# Exploring a minibinder's interface with a CARDB domain-containing protein

The binder covered a patch of β-strands and adjoining loops on a CARDB domain-containing protein from Bacteria candidate phyla. This surface mixed tryptophan, leucine and proline with threonines, basic side chains and accessible backbone. Every structure and binding outcome here came from computation rather than measurement.

Target sequence: MPLHGSRLLTVTALLLALPLAEAAADPKLTLTTWRIEPSTVKENQPWTVKLWVGNLGNEAPKKPFTVQVLGCDKEYAKCEKVYATQEIKTGTPDLAPGKLPGREIVMEIKQGLAKGEHFILVVVDAKKDNGDSIRKQVRVPVGFQKF

Starting binder, 68 residues: QPPLETSEFWTAEDARRYRAFVRRHFPGFSPAQTLWHTRRLLRLLRRVRRRQAGLPDEEDDDNEVPPQ

Backbone model:
């Protein structure tokens, strides 16, 4: 009995023709890096949060997005004090797909901080206009000397 | 400064470029801080290039604490 010509992989080929699930074409904003200026924040003095927002996704963000600097009563809780808010316009090369470090954003805060440790929350895309928000808390000691 | 790790998803030029970015924008960083932040940027670049190559995304571990 010769076994001939039935390399019928038709069923397998039909299974391979099924669309593979792919990640949705979307932006994916990220907080690439950030810093507090000055590195030692003085009591009741202005201060700045400088951050970079990159795009890990395969599409540019289509909507403006909101960046906020908030104060929290404790780690990731009761973050109701608003130190700064900016709406970030999109449609520029620094937010193109795959762009890193991305858009530089400077959040100047004239309202000083009392002496003590503060829980500061940086929120990127607070209204979720382009996907999930990014939330990063940092501890900011104010009025302490470093030796 | 200690040498940066190499990866199949970034080159020595990429590492030099991101180190230069960190040194330019964070001039007060120690060598350890510069290295840590450069490595973080390279991990993000790895995620971008993995996506471009059709590979699964990786989660960044934001629980790492930068050196002081």
């Amino acid at each position: 009995m010769p076994l001939h010509g039935s390399r019928l992989l038709t069923v397998t080929a039909l299974l391979l023709a099924l669309p593979l699930a792919e990640a949705a074409a979307d932006p994916k904003l990220t907080l690439t890096t950030w810093r507090i200026e000055p590195s030692t924040v003085k009591e009741n003095q202005p201060w700045t949060v400088k951050l970079w927002v990159g795009n890990l996704g395969n599409e540019a963000p289509k909507k403006p997005f909101t960046v906020q600097v908030l104060g929290c009563d404790k780690e990731y809780a009761k973050c109701e004090k608003v130190y700064a808010t900016q709406e970030i316009k999109t449609g520029t090369p620094d937010l193109a797909p795959g762009k890193l470090p991305g858009r530089e954003i400077v959040m100047e805060i004239k309202q000083g901080l009392a002496k003590g440790e503060h829980f500061i929350l940086v929120v990127v895309d607070a209204k979720k206009d382009n996907g999930d928000s990014i939330r990063k808390q940092v501890r900011v000691p104010v009025g302490f000397q470093k030796f | 400064q200690p040498p940066l790790e190499t990866s199949e998803f970034w080159t020595a030029e990429d590492a030099r470029r991101y180190r230069a970015f960190v040194r330019r924008h964070f001039p007060g960083f120690s060598p350890a801080q510069t290295l840590w932040h450069t490595r973080r940027l390279l991990r993000l670049l790895r995620r971008v290039r993995r996506r471009q190559a059709g590979l699964p995304d990786e989660e960044d571990d934001d629980n790492e604490v930068p050196p002081q």

The binder's first helix and the following loop lay against target Thr33, Trp34, Arg35, Trp52 and Pro101, while its second helix crossed target Thr32, Leu56 and Leu100. Each variant carried one replacement in the parent sequence, meaning the best design so far, and only improvements were carried forward.

## 1. F26Q

With F26Q, predicted binding was essentially unaffected. Binder Phe26, in the loop between the helices, had rested against target Thr33, Trp34, Arg35 and Trp52. Glutamine kept the Arg35 contact and hydrogen-bonded to Thr33 and the Trp34 backbone, which may have offset the loss of the ring.

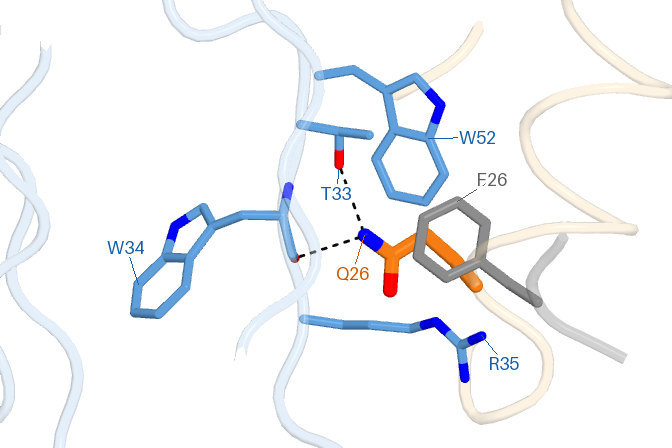
F26Q, with the old side chain in gray, the new one in orange, and target Thr33, Trp34, Arg35 and Trp52 in blue. Dashes in these pictures mark polar contacts in a single prediction; the discussion ignores those that don't recur across predictions.

## 2. F21M

Predicted binding by the F21M variant trailed far behind that of the parent sequence. Binder Phe21, on the first helix, had touched target Trp52 and Pro101, but methionine held only Pro101. The backbone hydrogen bond from binder His25 to target Arg35 also disappeared. A flexible chain was probably a poor substitute for a flat ring against tryptophan.

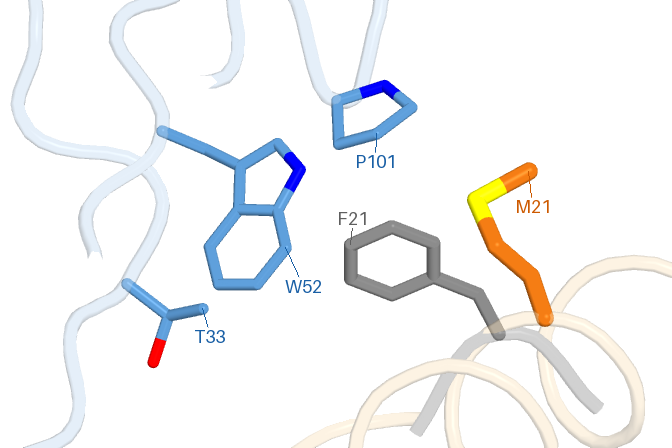
F21M beside target Thr33, Trp52 and Pro101.

## 3. D60E

D60E yielded a binder predicted to be about equivalent to the parent sequence. Neither acid made steady target contact from this position in the binder's tail, so the extra methylene apparently mattered little.

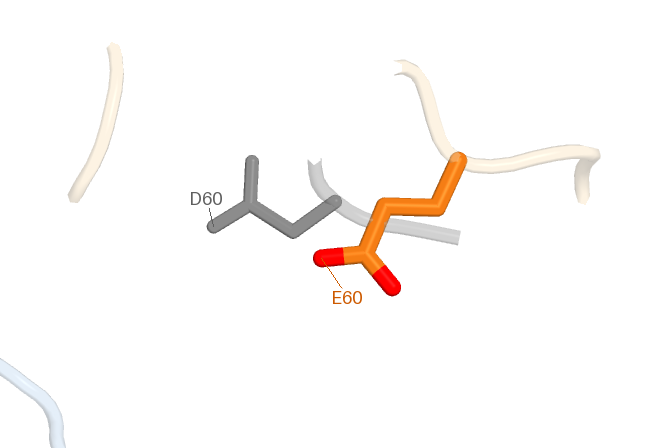
D60E, with no target residue close enough to draw.

## 4. V48Y

In variant V48Y, computed affinity increased relative to the parent sequence. On the binder's second helix, valine had touched target Leu56, Gly98 and Leu100; tyrosine kept Leu56 and Gly98 and reached Pro97 in place of Leu100. Its larger surface plausibly covered this edge of the site better. Binder Trp36 and Arg40 also settled against target Trp34, and V48Y was carried forward.

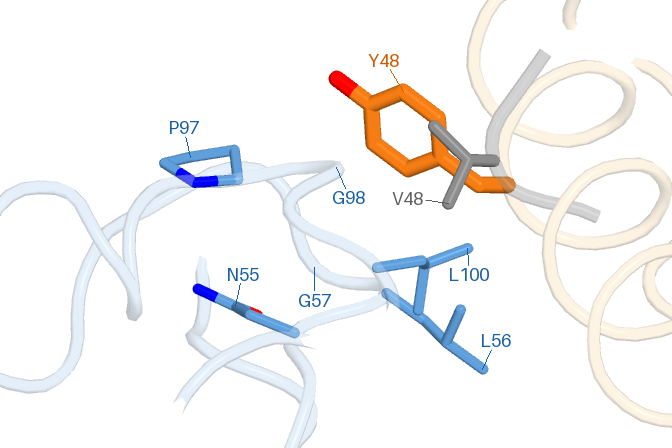
V48Y among target Asn55, Leu56, Gly57, Pro97, Gly98 and Leu100.

## 5. R19F

For the R19F variant, the modelled interface bound worse. Neither side chain at this first-helix position steadily touched the target, so the contacts did not explain the decline.

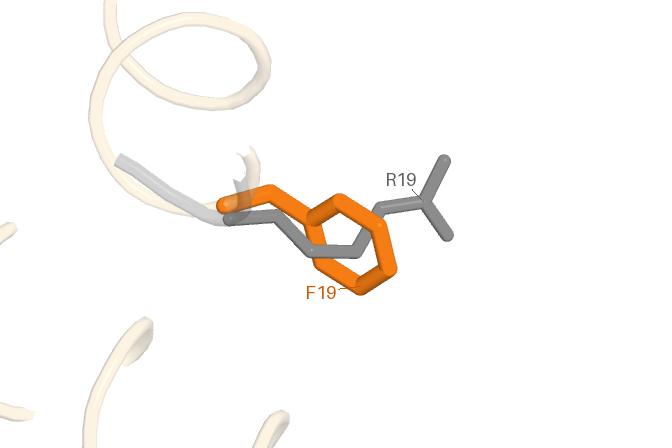
R19F, with no target residue within drawing distance.

## 6. N63D

With N63D in place, the binder was expected to hold the target much as before. Neither residue at this tail position had a lasting partner, which may be why the added charge made little difference. Elsewhere, binder Phe29 made firmer contact with target Arg35, without evident benefit.

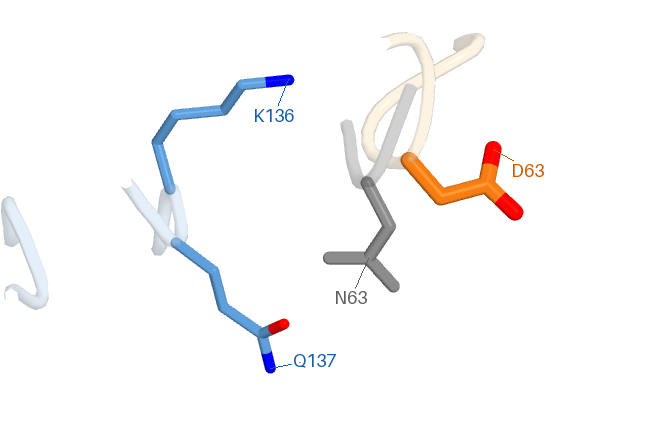
N63D near target Lys136 and Gln137.

## 7. L45F

With L45F, predicted binding suffered. Both leucine and phenylalanine leaned on target Leu100 from the binder's second helix. The ring found no new partner and may have fitted less comfortably, although the contacts alone gave no reason.

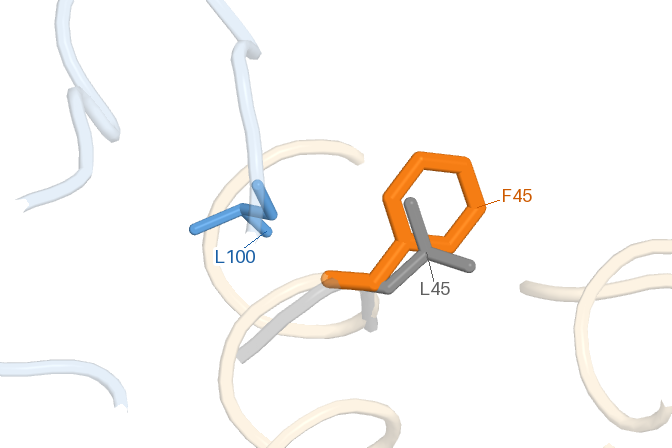
L45F next to target Leu100.

## 8. F29W

Computed binding by the F29W variant fell short of that of the parent sequence. Binder Phe29, in the loop between the helices, had only grazed target Arg35. Tryptophan brushed target Thr33, Trp34 and Arg35 without settling on any, suggesting that its bulkier ring did not seat well on this strand.

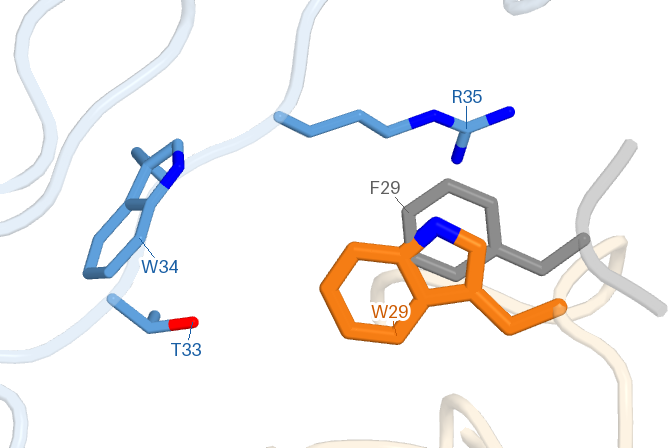
F29W alongside target Thr33, Trp34 and Arg35.

## 9. L41R

L41R yielded a far looser binder in the prediction. Binder Leu41, on the second helix, had lain against target Pro101. The arginine variant could not be placed reliably on the target, leaving its contacts unknown. The cost of burying a charge at a nonpolar contact was a plausible cause.

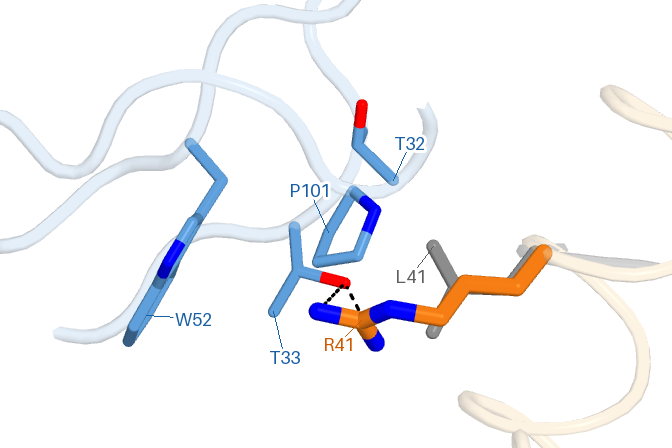
L41R with target Thr32, Thr33, Trp52 and Pro101.

## 10. Y48R

In variant Y48R, predicted affinity roughly matched that of the parent sequence. Arginine lost tyrosine's contact with target Pro97 but still lay against Leu56 and Gly98, and it hydrogen-bonded to target Asn58 and the backbones of Leu56 and Gly57. A long chain with a polar tip apparently served as well as the ring. The parent sequence kept Tyr48.

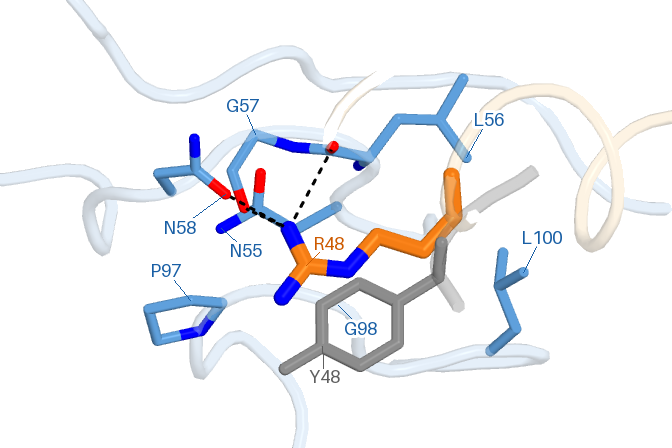
Y48R among target Leu56, Gly57, Asn58, Pro97 and Gly98.

## 11. Q33R

For the Q33R variant, the interface was predicted to bind far worse. Binder Gln33, on the second helix, had lightly brushed target Lys146. Arginine found no steady partner, and the binder shifted on the target. Repulsion from the lysine may have contributed, but so faint a contact could hardly establish the cause.

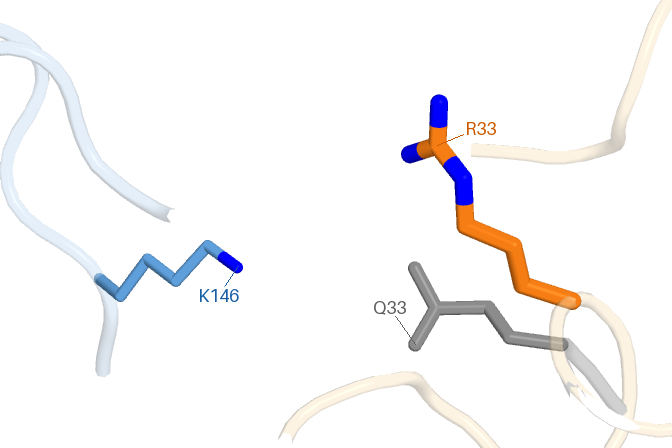
Q33R near target Lys146.

## 12. F29Y

Once F29Y was introduced, the modelled binder held the target more tightly. Where the loop's phenylalanine had only skimmed target Arg35, tyrosine rested against it. Binder Tyr18 also gained a hydrogen bond to the backbone of target Leu100, and binder Leu41 regained contact with target Thr32. A single ring with a polar hydroxyl seemed to suit the arginine's surroundings better than phenylalanine or the larger tryptophan. F29Y joined V48Y in the parent sequence.

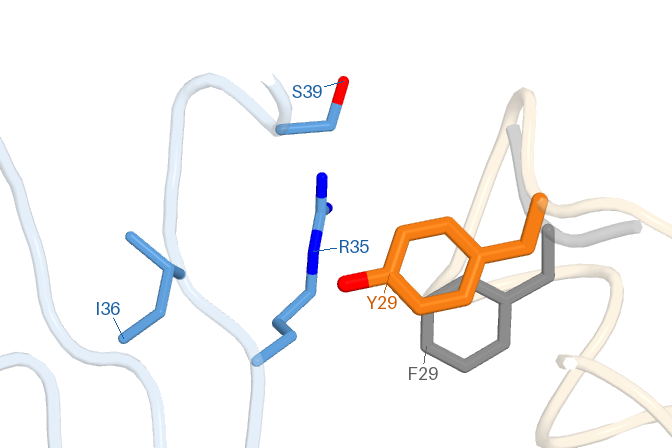
F29Y beside target Arg35, Ile36 and Ser39.

## 13. V65E

With V65E, computed binding was about the same. Valine in the binder's tail had no stable target contact, and glutamate merely grazed target Gln137, Val138 and Arg139. The opposite charges probably met too loosely to help.

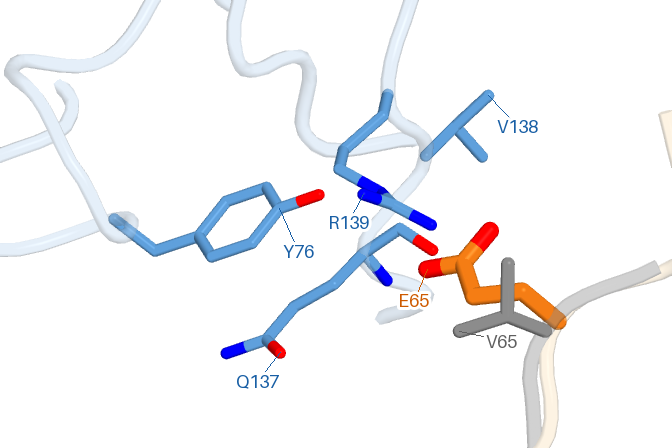
V65E near target Tyr76, Gln137, Val138 and Arg139.

## 14. L35E

Predicted binding by the L35E variant fell far below that of the parent sequence. Neither residue at this second-helix position steadily touched the target, though binder Glu64 lost its backbone hydrogen bond to target Lys136. The contacts explained little; the leucine may have supported the binder's own fold.

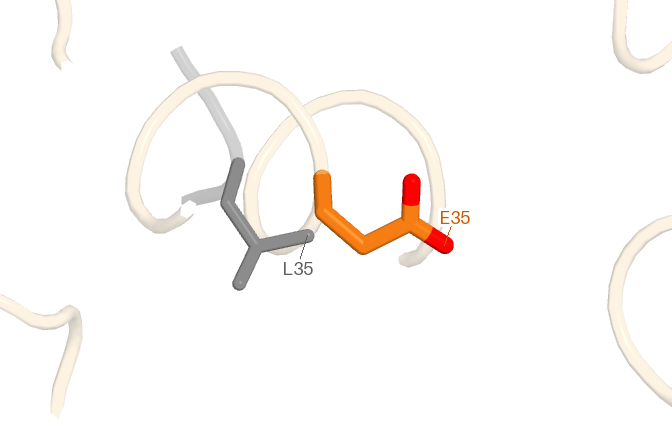
L35E, with no target residue near enough to show.

## 15. F26D

F26D yielded a binder expected to be much looser. Aspartate touched target Arg35 and formed a salt bridge with it, but gave up phenylalanine's contacts with target Thr33, Trp34 and Trp52. Binder Tyr18 also lost its hydrogen bond to target Leu100. Unlike glutamine, the shorter aspartate made no bonds to Thr33 or Trp34, and a charge pair apparently could not compensate.

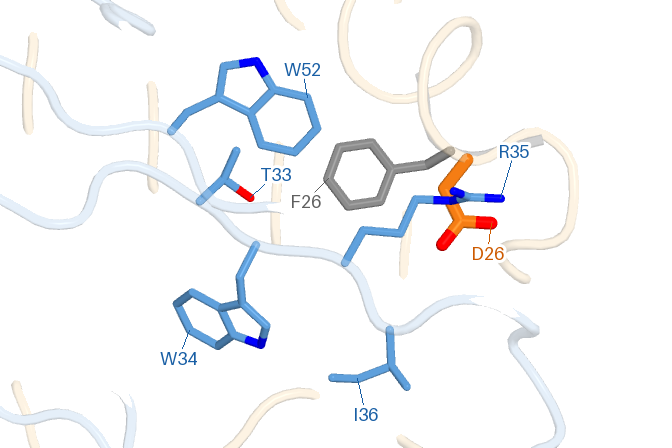
F26D with target Thr33, Trp34, Arg35, Ile36 and Trp52.

## 16. F26Y

In variant F26Y, modelled affinity decreased relative to the parent sequence. Like glutamine, tyrosine kept target Arg35, lost Trp52, and hydrogen-bonded to Thr33 and the Trp34 backbone. Here, however, binder Arg40 lost its bonds to the backbones of target Leu31 and Thr32, and binder Trp36 left target Trp34. Making room for the hydroxyl may have disturbed the second helix, outweighing new contacts made by the first.

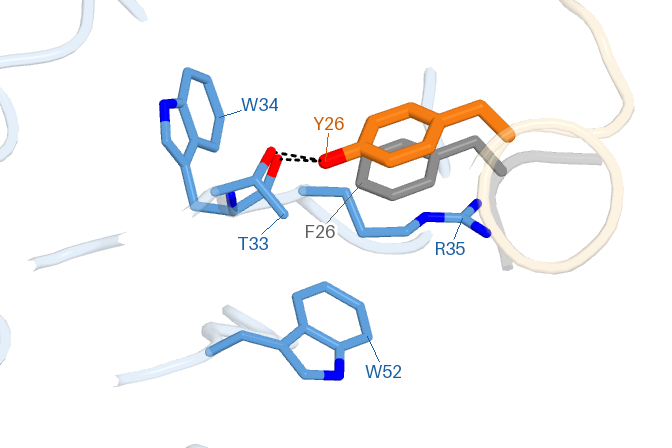
F26Y against target Thr33, Trp34, Arg35 and Trp52.

## 17. N63D

For the N63D variant, now made in the parent sequence carrying Tyr29, the interface was again predicted to bind about the same. Neither asparagine nor aspartate engaged the target steadily from the tail.

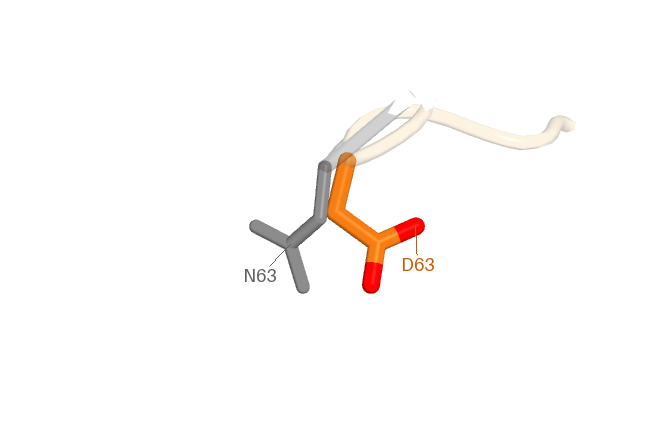
N63D, with no target residue close enough to appear.

## The final design

The best design combined V48Y and F29Y. It was predicted to bind far better than the starting binder, and its interface was modelled with confidence.

Final sequence: QPPLETSEFWTAEDARRYRAFVRRHFPGYSPAQTLWHTRRLLRLLRRYRRRQAGLPDEEDDDNEVPPQ

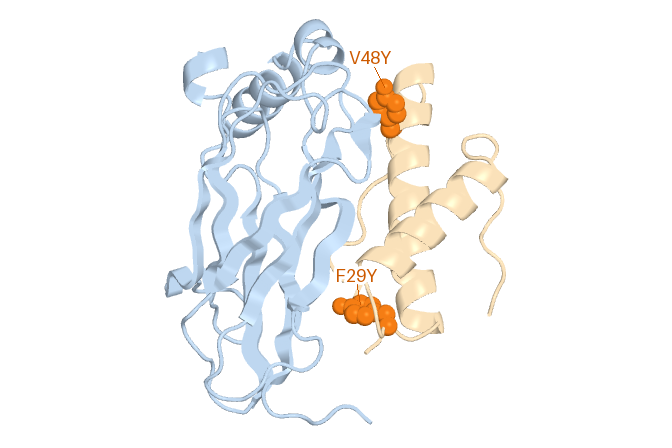
The whole final complex, with the target in pale blue, the binder in pale orange, and the side chains from F29Y and V48Y as orange spheres.

## What this target wants from a binder

The predictions favored aromatic side chains over the target's strands: binder Phe21 against target Trp52 and Pro101, binder Phe26 across target Thr33 to Arg35 and Trp52, and binder Tyr29 on target Arg35. Glutamine was a comparable alternative at binder position 26, though it was tried only in the starting design.

Along the binder's second helix, Leu41, Leu44 and Leu45 covered target Thr32, Leu56, Leu100 and Pro101, while binder Arg40 hydrogen-bonded to target backbone. At binder position 48, the predictions preferred a long side chain with a polar end, with tyrosine ahead of valine and arginine level with tyrosine.

They disfavored methionine at binder position 21, aspartate or tyrosine at 26, tryptophan at 29, and phenylalanine at 19 or 45. Arginine at 33 or 41 and glutamate at 35 were especially costly, so even positions with little target contact called for care. The replacements tried in the tail offered no predicted gain.